# Antibody Fv variants against aspartate 1-decarboxylase

The starting design is an antibody Fv modelled against aspartate 1-decarboxylase.

Target sequence: MLITVLKSKIHNARVTVCNVDYEGSLSLDEELIKQANLRPYEKVLVANVTNGERFETYIIPAPANSREVGLNGAAARSAVVGDRVIVMAFAMKEPDEEVDTTVLIMDEENNIKEVKKLKA

Starting design: VH: QVQLVQSGAEVKKPGASVKVSCKASGYISPSDRIHWVRQAPGQGLEWMGYIIPAIALKKYAQNFQDRVTMTRDTSISTAYMELSRLRSDDTAVYYCARSNYGFGFGGIFFYWGQGTTVTVSS VL: DIVMSQSPSSLSASVGDRVTITCKSSQSLLFEYEDKNGLAWYQQKPGKSPKLLIYWADKRASGVPDRFSGSGSGTDFTLTISSLQPEDFATYYCQQNHSDITFGQGTKLEIK

Predicted complex (target, then binder):
Amino acid sequence: MLITVLKSKIHNARVTVCNVDYEGSLSLDEELIKQANLRPYEKVLVANVTNGERFETYIIPAPANSREVGLNGAAARSAVVGDRVIVMAFAMKEPDEEVDTTVLIMDEENNIKEVKKLKA
Amino acid sequence: QVQLVQSGAEVKKPGASVKVSCKASGYISPSDRIHWVRQAPGQGLEWMGYIIPAIALKKYAQNFQDRVTMTRDTSISTAYMELSRLRSDDTAVYYCARSNYGFGFGGIFFYWGQGTTVTVSS
Amino acid sequence: DIVMSQSPSSLSASVGDRVTITCKSSQSLLFEYEDKNGLAWYQQKPGKSPKLLIYWADKRASGVPDRFSGSGSGTDFTLTISSLQPEDFATYYCQQNHSDITFGQGTKLEIK
């Protein structure tokens, strides 16, 4: 039996870009991708803390240390610049396997305030 | 049509501060960034940092981290750059520049202010 | 962090000449997933603000004459002016945006 667990989370990032006309994606500062143990094109769930919307998308890299969190395509309907979001990726495992889970806690400037390493 | 209009020239003494304004006319997207770039006489261009005016999110270049403050007043579409503890080598023309959303992740400057000359003399 | 080196520092040329200015970065400027280079070229005349000429290494900005072209990828980039006009005598800067913003030191193009 496989279960789905949290692999990666970026907590309380501020949306810096919304573009209806760009292809659907989440542009993330490449340093955030690296620190969160994510990969380009990885599927993520985005939860908008500000308005309660949830949607799935994929990641593309933005310049390292740009602090960019960009919601493209459908994101224009689900967020505005300045909204706080949670970005989550999941992994499937057997119940007794261990998965190394990385959580980034963001500050108001999209700096990493804290990195949590957990076992799921 | 976007225009960036900056405040007038300033003469300051060492140790003072200067605050340069950059007023945008025309539409500015909430995603847009206002960058500050300076140029000492006879020298090249030096990036100082940016602000996202809609949310006051800012990043400063390392060399200016402890002396620069970037702010904005969205009600009058104006960004500000303040440089403190001025030295004679801060004498330069200071430009604001706007990067458009979607072009090089906001790092390509299609629009520039006219520049503000700041002279720091002892 | 990314150092931009322009060559030459200055250049004398005549109207009608073809000129080439090079720019070299200390790290690759390629955004692999977009297949775009984070490299722009600007023209600056004395007493004036810089003017964008080329972005993404090879895309001409709106209103820029066809005689201006950019090429290169990764770490090595070139601005070419195919037939100099009197209004082209200026200083030219390359600029990277792959990690923060840095400019080359500039190339001054003077009339011979």

Nothing here is measured in a lab: structures and outcomes alike come from a prediction model. Binder residues are marked HC (heavy chain) or LC (light chain), and unmarked residues belong to the target. Numbering is sequential along each chain.

CDR-H2 supplies much of the starting interface. HC Ile55 lies against Arg14 and Val81, HC Ile52 against Thr16, and HC Leu57 against Glu109 and Asn110. HC Tyr50, HC Lys58 and HC Lys59 hydrogen-bond to the target loop from Asn65 to Arg67. CDR-H1 meets Val17 and Val81, CDR-H3 reaches Asn19, Ala62 and Pro63, and the CDR-L1 aromatics cover Pro40, Tyr41, Pro61 and Pro63.

Each variant is built on the running best and compared with it.

## 1. HC G106Y

HC G106Y scores above the starting design and becomes the running best. The CDR-H3 glycine has no steady contact, whereas tyrosine rests on Pro63. Aromatic rings pair well with proline, which may explain the gain. Elsewhere, HC Ser31 gains a hydrogen bond to the Thr16 backbone.

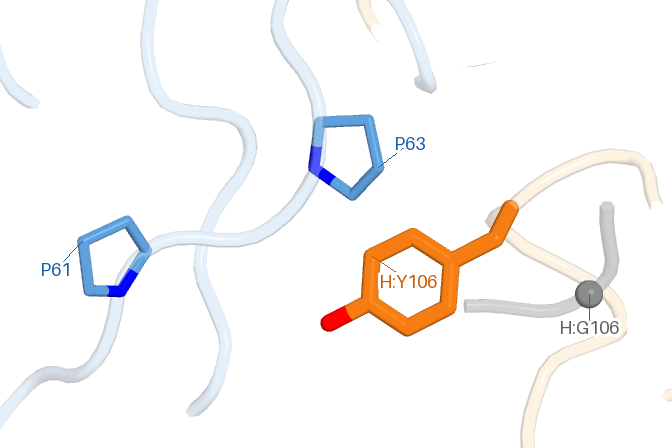
HC G106Y near Pro61 and Pro63, with the old residue in gray, the new in orange and the target's residues in blue. Each close-up shows one of several predicted models, with close polar atoms joined by dashes; a bond that most other predictions lack is treated as absent in the text.

## 2. HC P30E + HC L57F

HC P30E + HC L57F underperforms badly in silico and is dropped. HC Pro30 normally touches Val81, and HC Leu57 sits against Glu109 and Asn110, but this variant cannot be placed reliably. A charge beside valine or an oversized ring could be responsible; the two mutations are not tested apart.

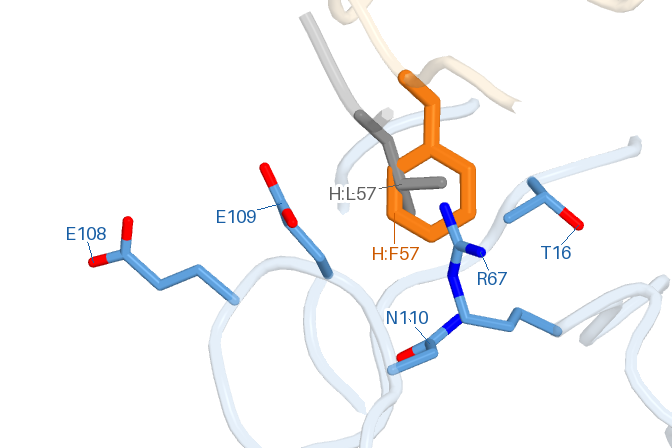
HC L57F with Thr16, Arg67, Glu108, Glu109 and Asn110.

## 3. HC S31V + HC F105K + LC Y33F

HC S31V + HC F105K + LC Y33F comes out far behind in the prediction and is discarded. In the running best, HC Ser31 hydrogen-bonds to the Thr16 backbone and touches Val17, HC Phe105 has no stable partner, and LC Tyr33 covers Pro40, Tyr41 and Pro61. The variant removes two hydroxyls and adds a charge, but its pose is too uncertain to show which change matters.

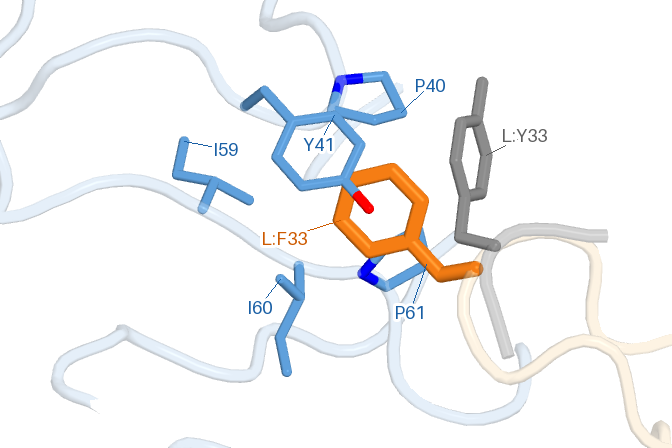
LC Y33F laid onto the earlier pose, near Pro40, Tyr41 and Pro61.

## 4. HC A56G

HC A56G scores about level with the running best, which stays in place. Alanine and glycine both merely graze Glu109, so this CDR-H2 methyl group appears to contribute little.

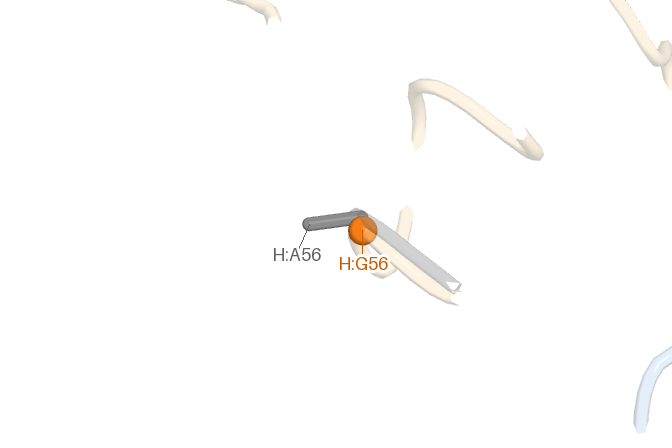
HC A56G, with no target residue close enough to draw.

## 5. HC I55G

HC I55G is computed to be strongly unfavorable, and isoleucine stays. Its side chain lies against Arg14 and Val81 while its backbone hydrogen-bonds to Arg14. With glycine, no dependable pose emerges. Glycine could in principle keep the backbone bond, so the likely cost is lost nonpolar packing, perhaps together with a looser CDR-H2.

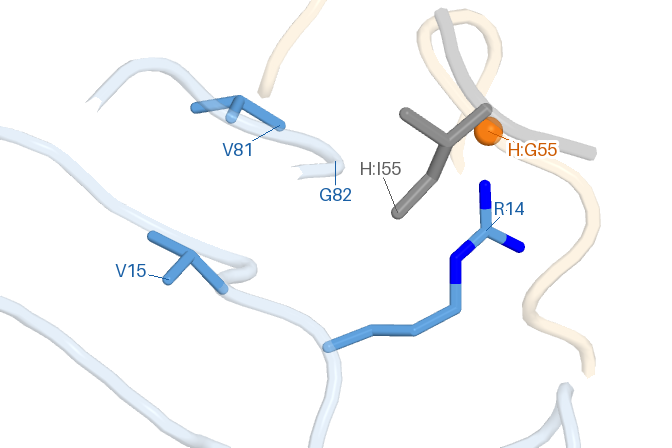
HC I55G laid onto the earlier pose, with Arg14, Val15, Val81 and Gly82.

## 6. HC F103R + LC G38L

Predicted affinity is higher with HC F103R + LC G38L, and both are carried forward. Neither original residue holds a contact. Now HC Arg103 lies along Tyr22 and Ile60, and LC Leu38 meets Pro63. LC Phe31 also gains Pro61 and Ala62, while LC Tyr33 loses Tyr41. Arginine's reach and leucine's nonpolar bulk plausibly broaden the interface, though neither can be credited alone.

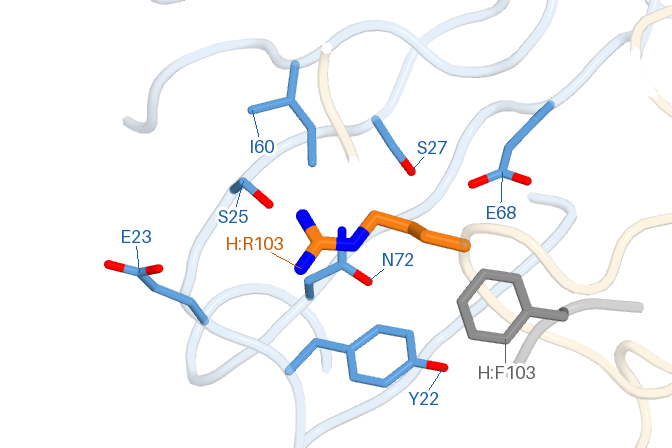
HC F103R near Tyr22, Ile60 and Glu68, with the old binder laid onto the new pose.

## 7. HC K58N

HC K58N scores below the running best and is not kept. Asparagine preserves the backbone hydrogen bonds to Arg67 and Glu109 but loses lysine's salt bridge to Glu109. This suggests that the long, positive side chain adds something beyond the backbone contacts.

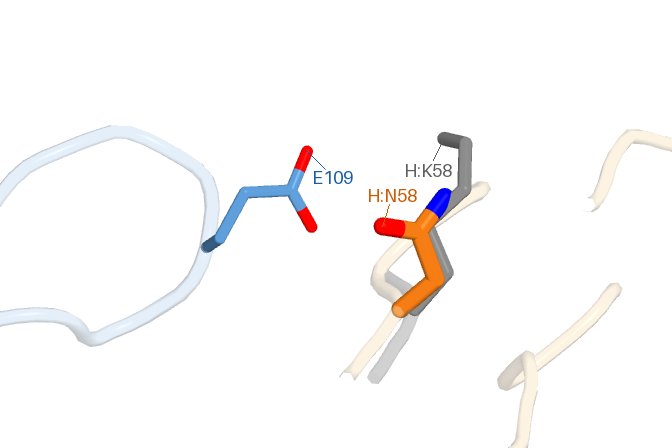
HC K58N beside Glu109.

## 8. HC F105I

HC F105I leaves the prediction essentially unchanged, so phenylalanine remains. Neither side chain engages the target consistently here, which probably explains why the ring is replaceable.

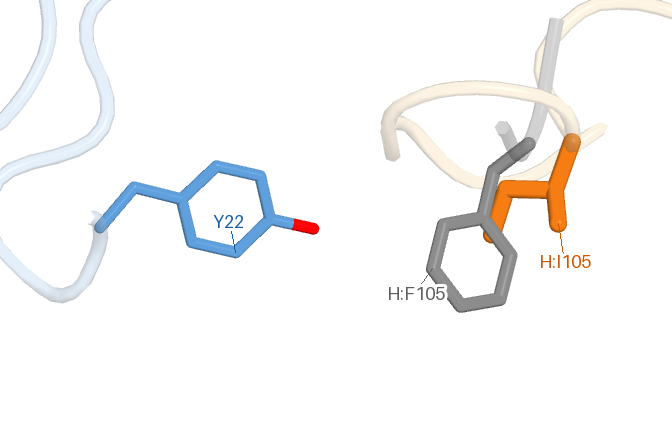
HC F105I with Tyr22.

## 9. HC G102F

HC G102F is computed to be roughly neutral and is set aside. Glycine makes no lasting contact, and phenylalanine only brushes Tyr22. The added bulk seems to bury too little target surface to help.

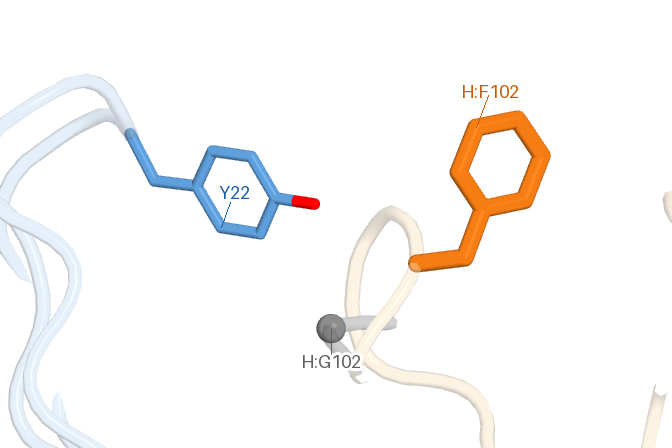
HC G102F near Tyr22, with the old binder laid onto the new pose.

## 10. LC L38Y

With LC L38Y, predicted affinity is about the same, and leucine is retained. Both residues sit against Pro63, suggesting that an aliphatic or aromatic group can serve here. HC Arg103 gains a backbone hydrogen bond to Tyr22 without evident benefit.

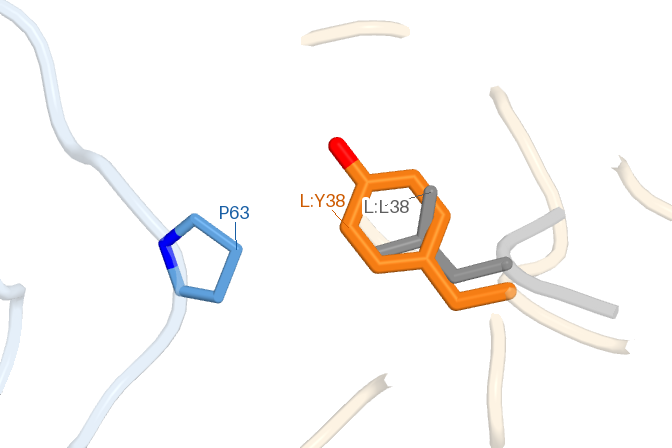
LC L38Y beside Pro63.

## 11. LC S99D

LC S99D outperforms the running best in silico and replaces it. The CDR-L3 serine only skims Ala64 and Asn65, whereas aspartate hydrogen-bonds to Asn65. Its carboxylate reaches farther and is a good acceptor, which likely turns a marginal contact into a useful one.

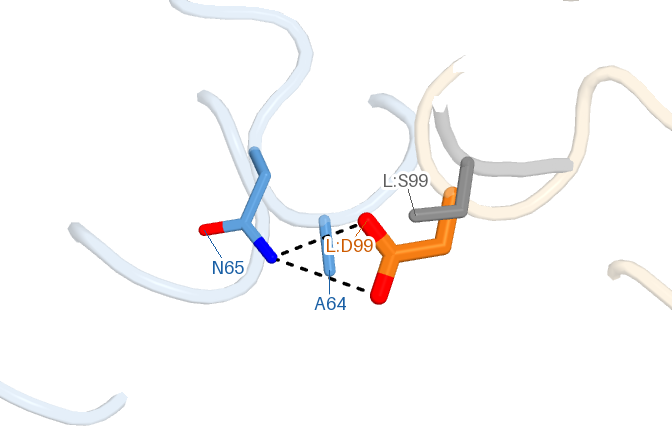
LC S99D with Ala64 and Asn65.

## 12. LC N97H

LC N97H comes out about even in the prediction and is not adopted. Histidine, like asparagine, scarcely reaches Pro63, so the ring appears to add no useful packing.

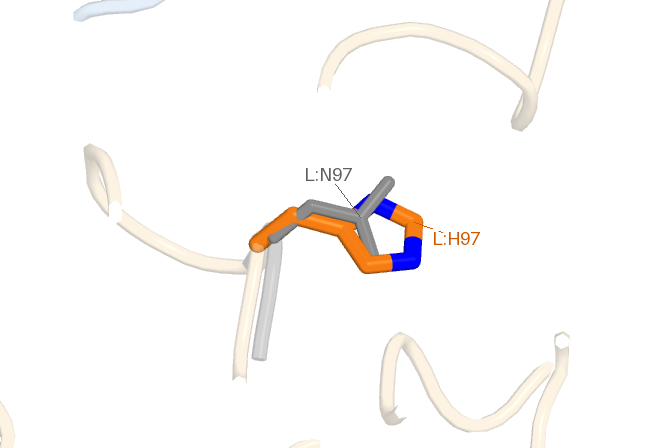
LC N97H, with no target residue within drawing range.

## 13. HC Y106W

HC Y106W scores on a par with the running best, and tyrosine stays. At this stage tyrosine leans on Ser66. Tryptophan meets Pro63 instead, while LC Leu38 loses its contact with that proline. The gain and losses may simply cancel.

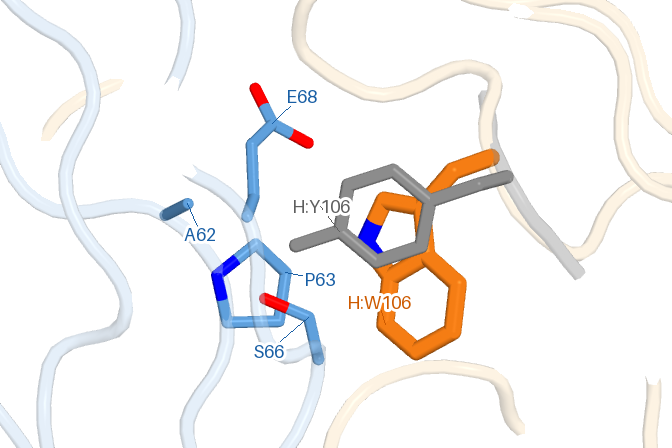
HC Y106W with Ala62, Pro63, Ser66 and Glu68.

## 14. HC K59Y + HC F105L

HC K59Y + HC F105L is computed to be unfavorable and is dropped. HC Lys59 hydrogen-bonds to the Asn65 backbone and lies against Arg67 despite their like charges. Tyrosine touches both residues but lacks that bond. HC Lys58 also loses its backbone bonds to Arg67 and Glu109, and HC Ile55 loses Gly82, although HC Arg103 gains a hydrogen bond to Ser25.

HC position 105 has no steady contact with either side chain and tolerates isoleucine in variant 8. A disturbed CDR-H2 is therefore the likelier cause, though HC K59Y is not tested alone.

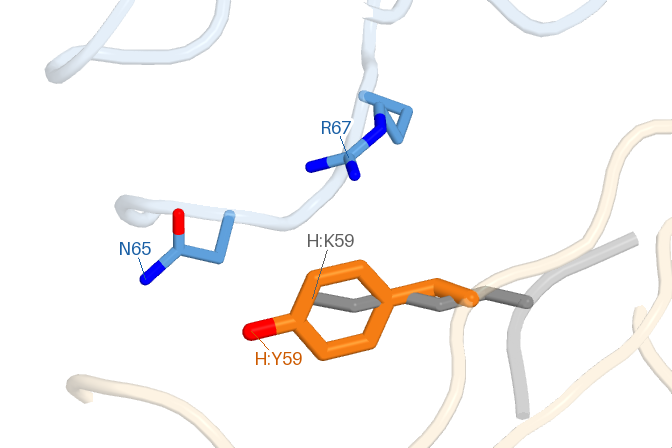
HC K59Y with Asn65 and Arg67.

## 15. HC A56G + HC Y101G + LC L30Y

HC A56G + HC Y101G + LC L30Y comes out ahead in the prediction, and all three are kept. HC position 56 still grazes Glu109, HC Gly101 gives up most of tyrosine's contact with Val17, and LC position 30 has no regular partner before or after. LC Tyr33 regains Tyr41, while HC Ser31 loses its bond to Thr16.

These contacts do not readily explain the gain. HC A56G alone is neutral in variant 4, and the other two mutations are not isolated.

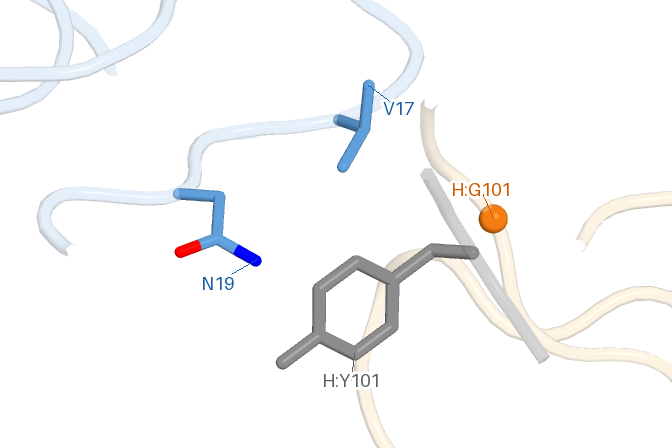
HC Y101G with Val17 and Asn19.

## The final design

Variant 15 is the overall best and scores far above the start, with a confidently predicted interface. It carries HC A56G + HC Y101G + HC F103R + HC G106Y + LC L30Y + LC G38L + LC S99D.

Final design: VH: QVQLVQSGAEVKKPGASVKVSCKASGYISPSDRIHWVRQAPGQGLEWMGYIIPAIGLKKYAQNFQDRVTMTRDTSISTAYMELSRLRSDDTAVYYCARSNGGRGFYGIFFYWGQGTTVTVSS VL: DIVMSQSPSSLSASVGDRVTITCKSSQSLYFEYEDKNLLAWYQQKPGKSPKLLIYWADKRASGVPDRFSGSGSGTDFTLTISSLQPEDFATYYCQQNHDDITFGQGTKLEIK

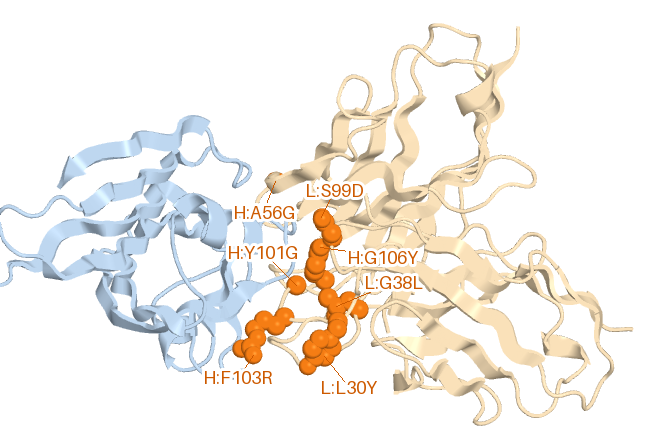
The final complex, with the target in pale blue, the binder in pale orange and side chains that differ from the start as orange spheres.

## What this target wants

The predictions favor a CDR-H2 that combines nonpolar packing with polar contacts: HC Ile55 against Arg14, Val81 and Gly82, positive HC Lys58 paired with Glu109, and probably HC Lys59 bonded to the Asn65 backbone. The same target loop takes hydrogen bonds from HC Arg33 and HC Tyr50 at Ser66, and favors an acceptor such as LC Asp99 at Asn65.

The proline-rich surface appears to suit aromatic and nonpolar side chains. LC Phe31 and LC Tyr33 cover Pro40, Pro61 and Pro63, supported by tyrosine or tryptophan at HC 106 and leucine or tyrosine at LC 38. HC Arg103 extends the interface to Tyr22, though its benefit is seen only together with LC Leu38.

The predictions argue against stripping the HC Ile55 side chain, removing the HC Lys58 charge or disturbing the CDR-H2 backbone bonds. Combined changes to established contacts at HC 30 and HC 57, or HC 31 and LC 33, also warrant caution. Extra bulk that hardly reaches the target, as at HC 102 or LC 97, brings no predicted gain.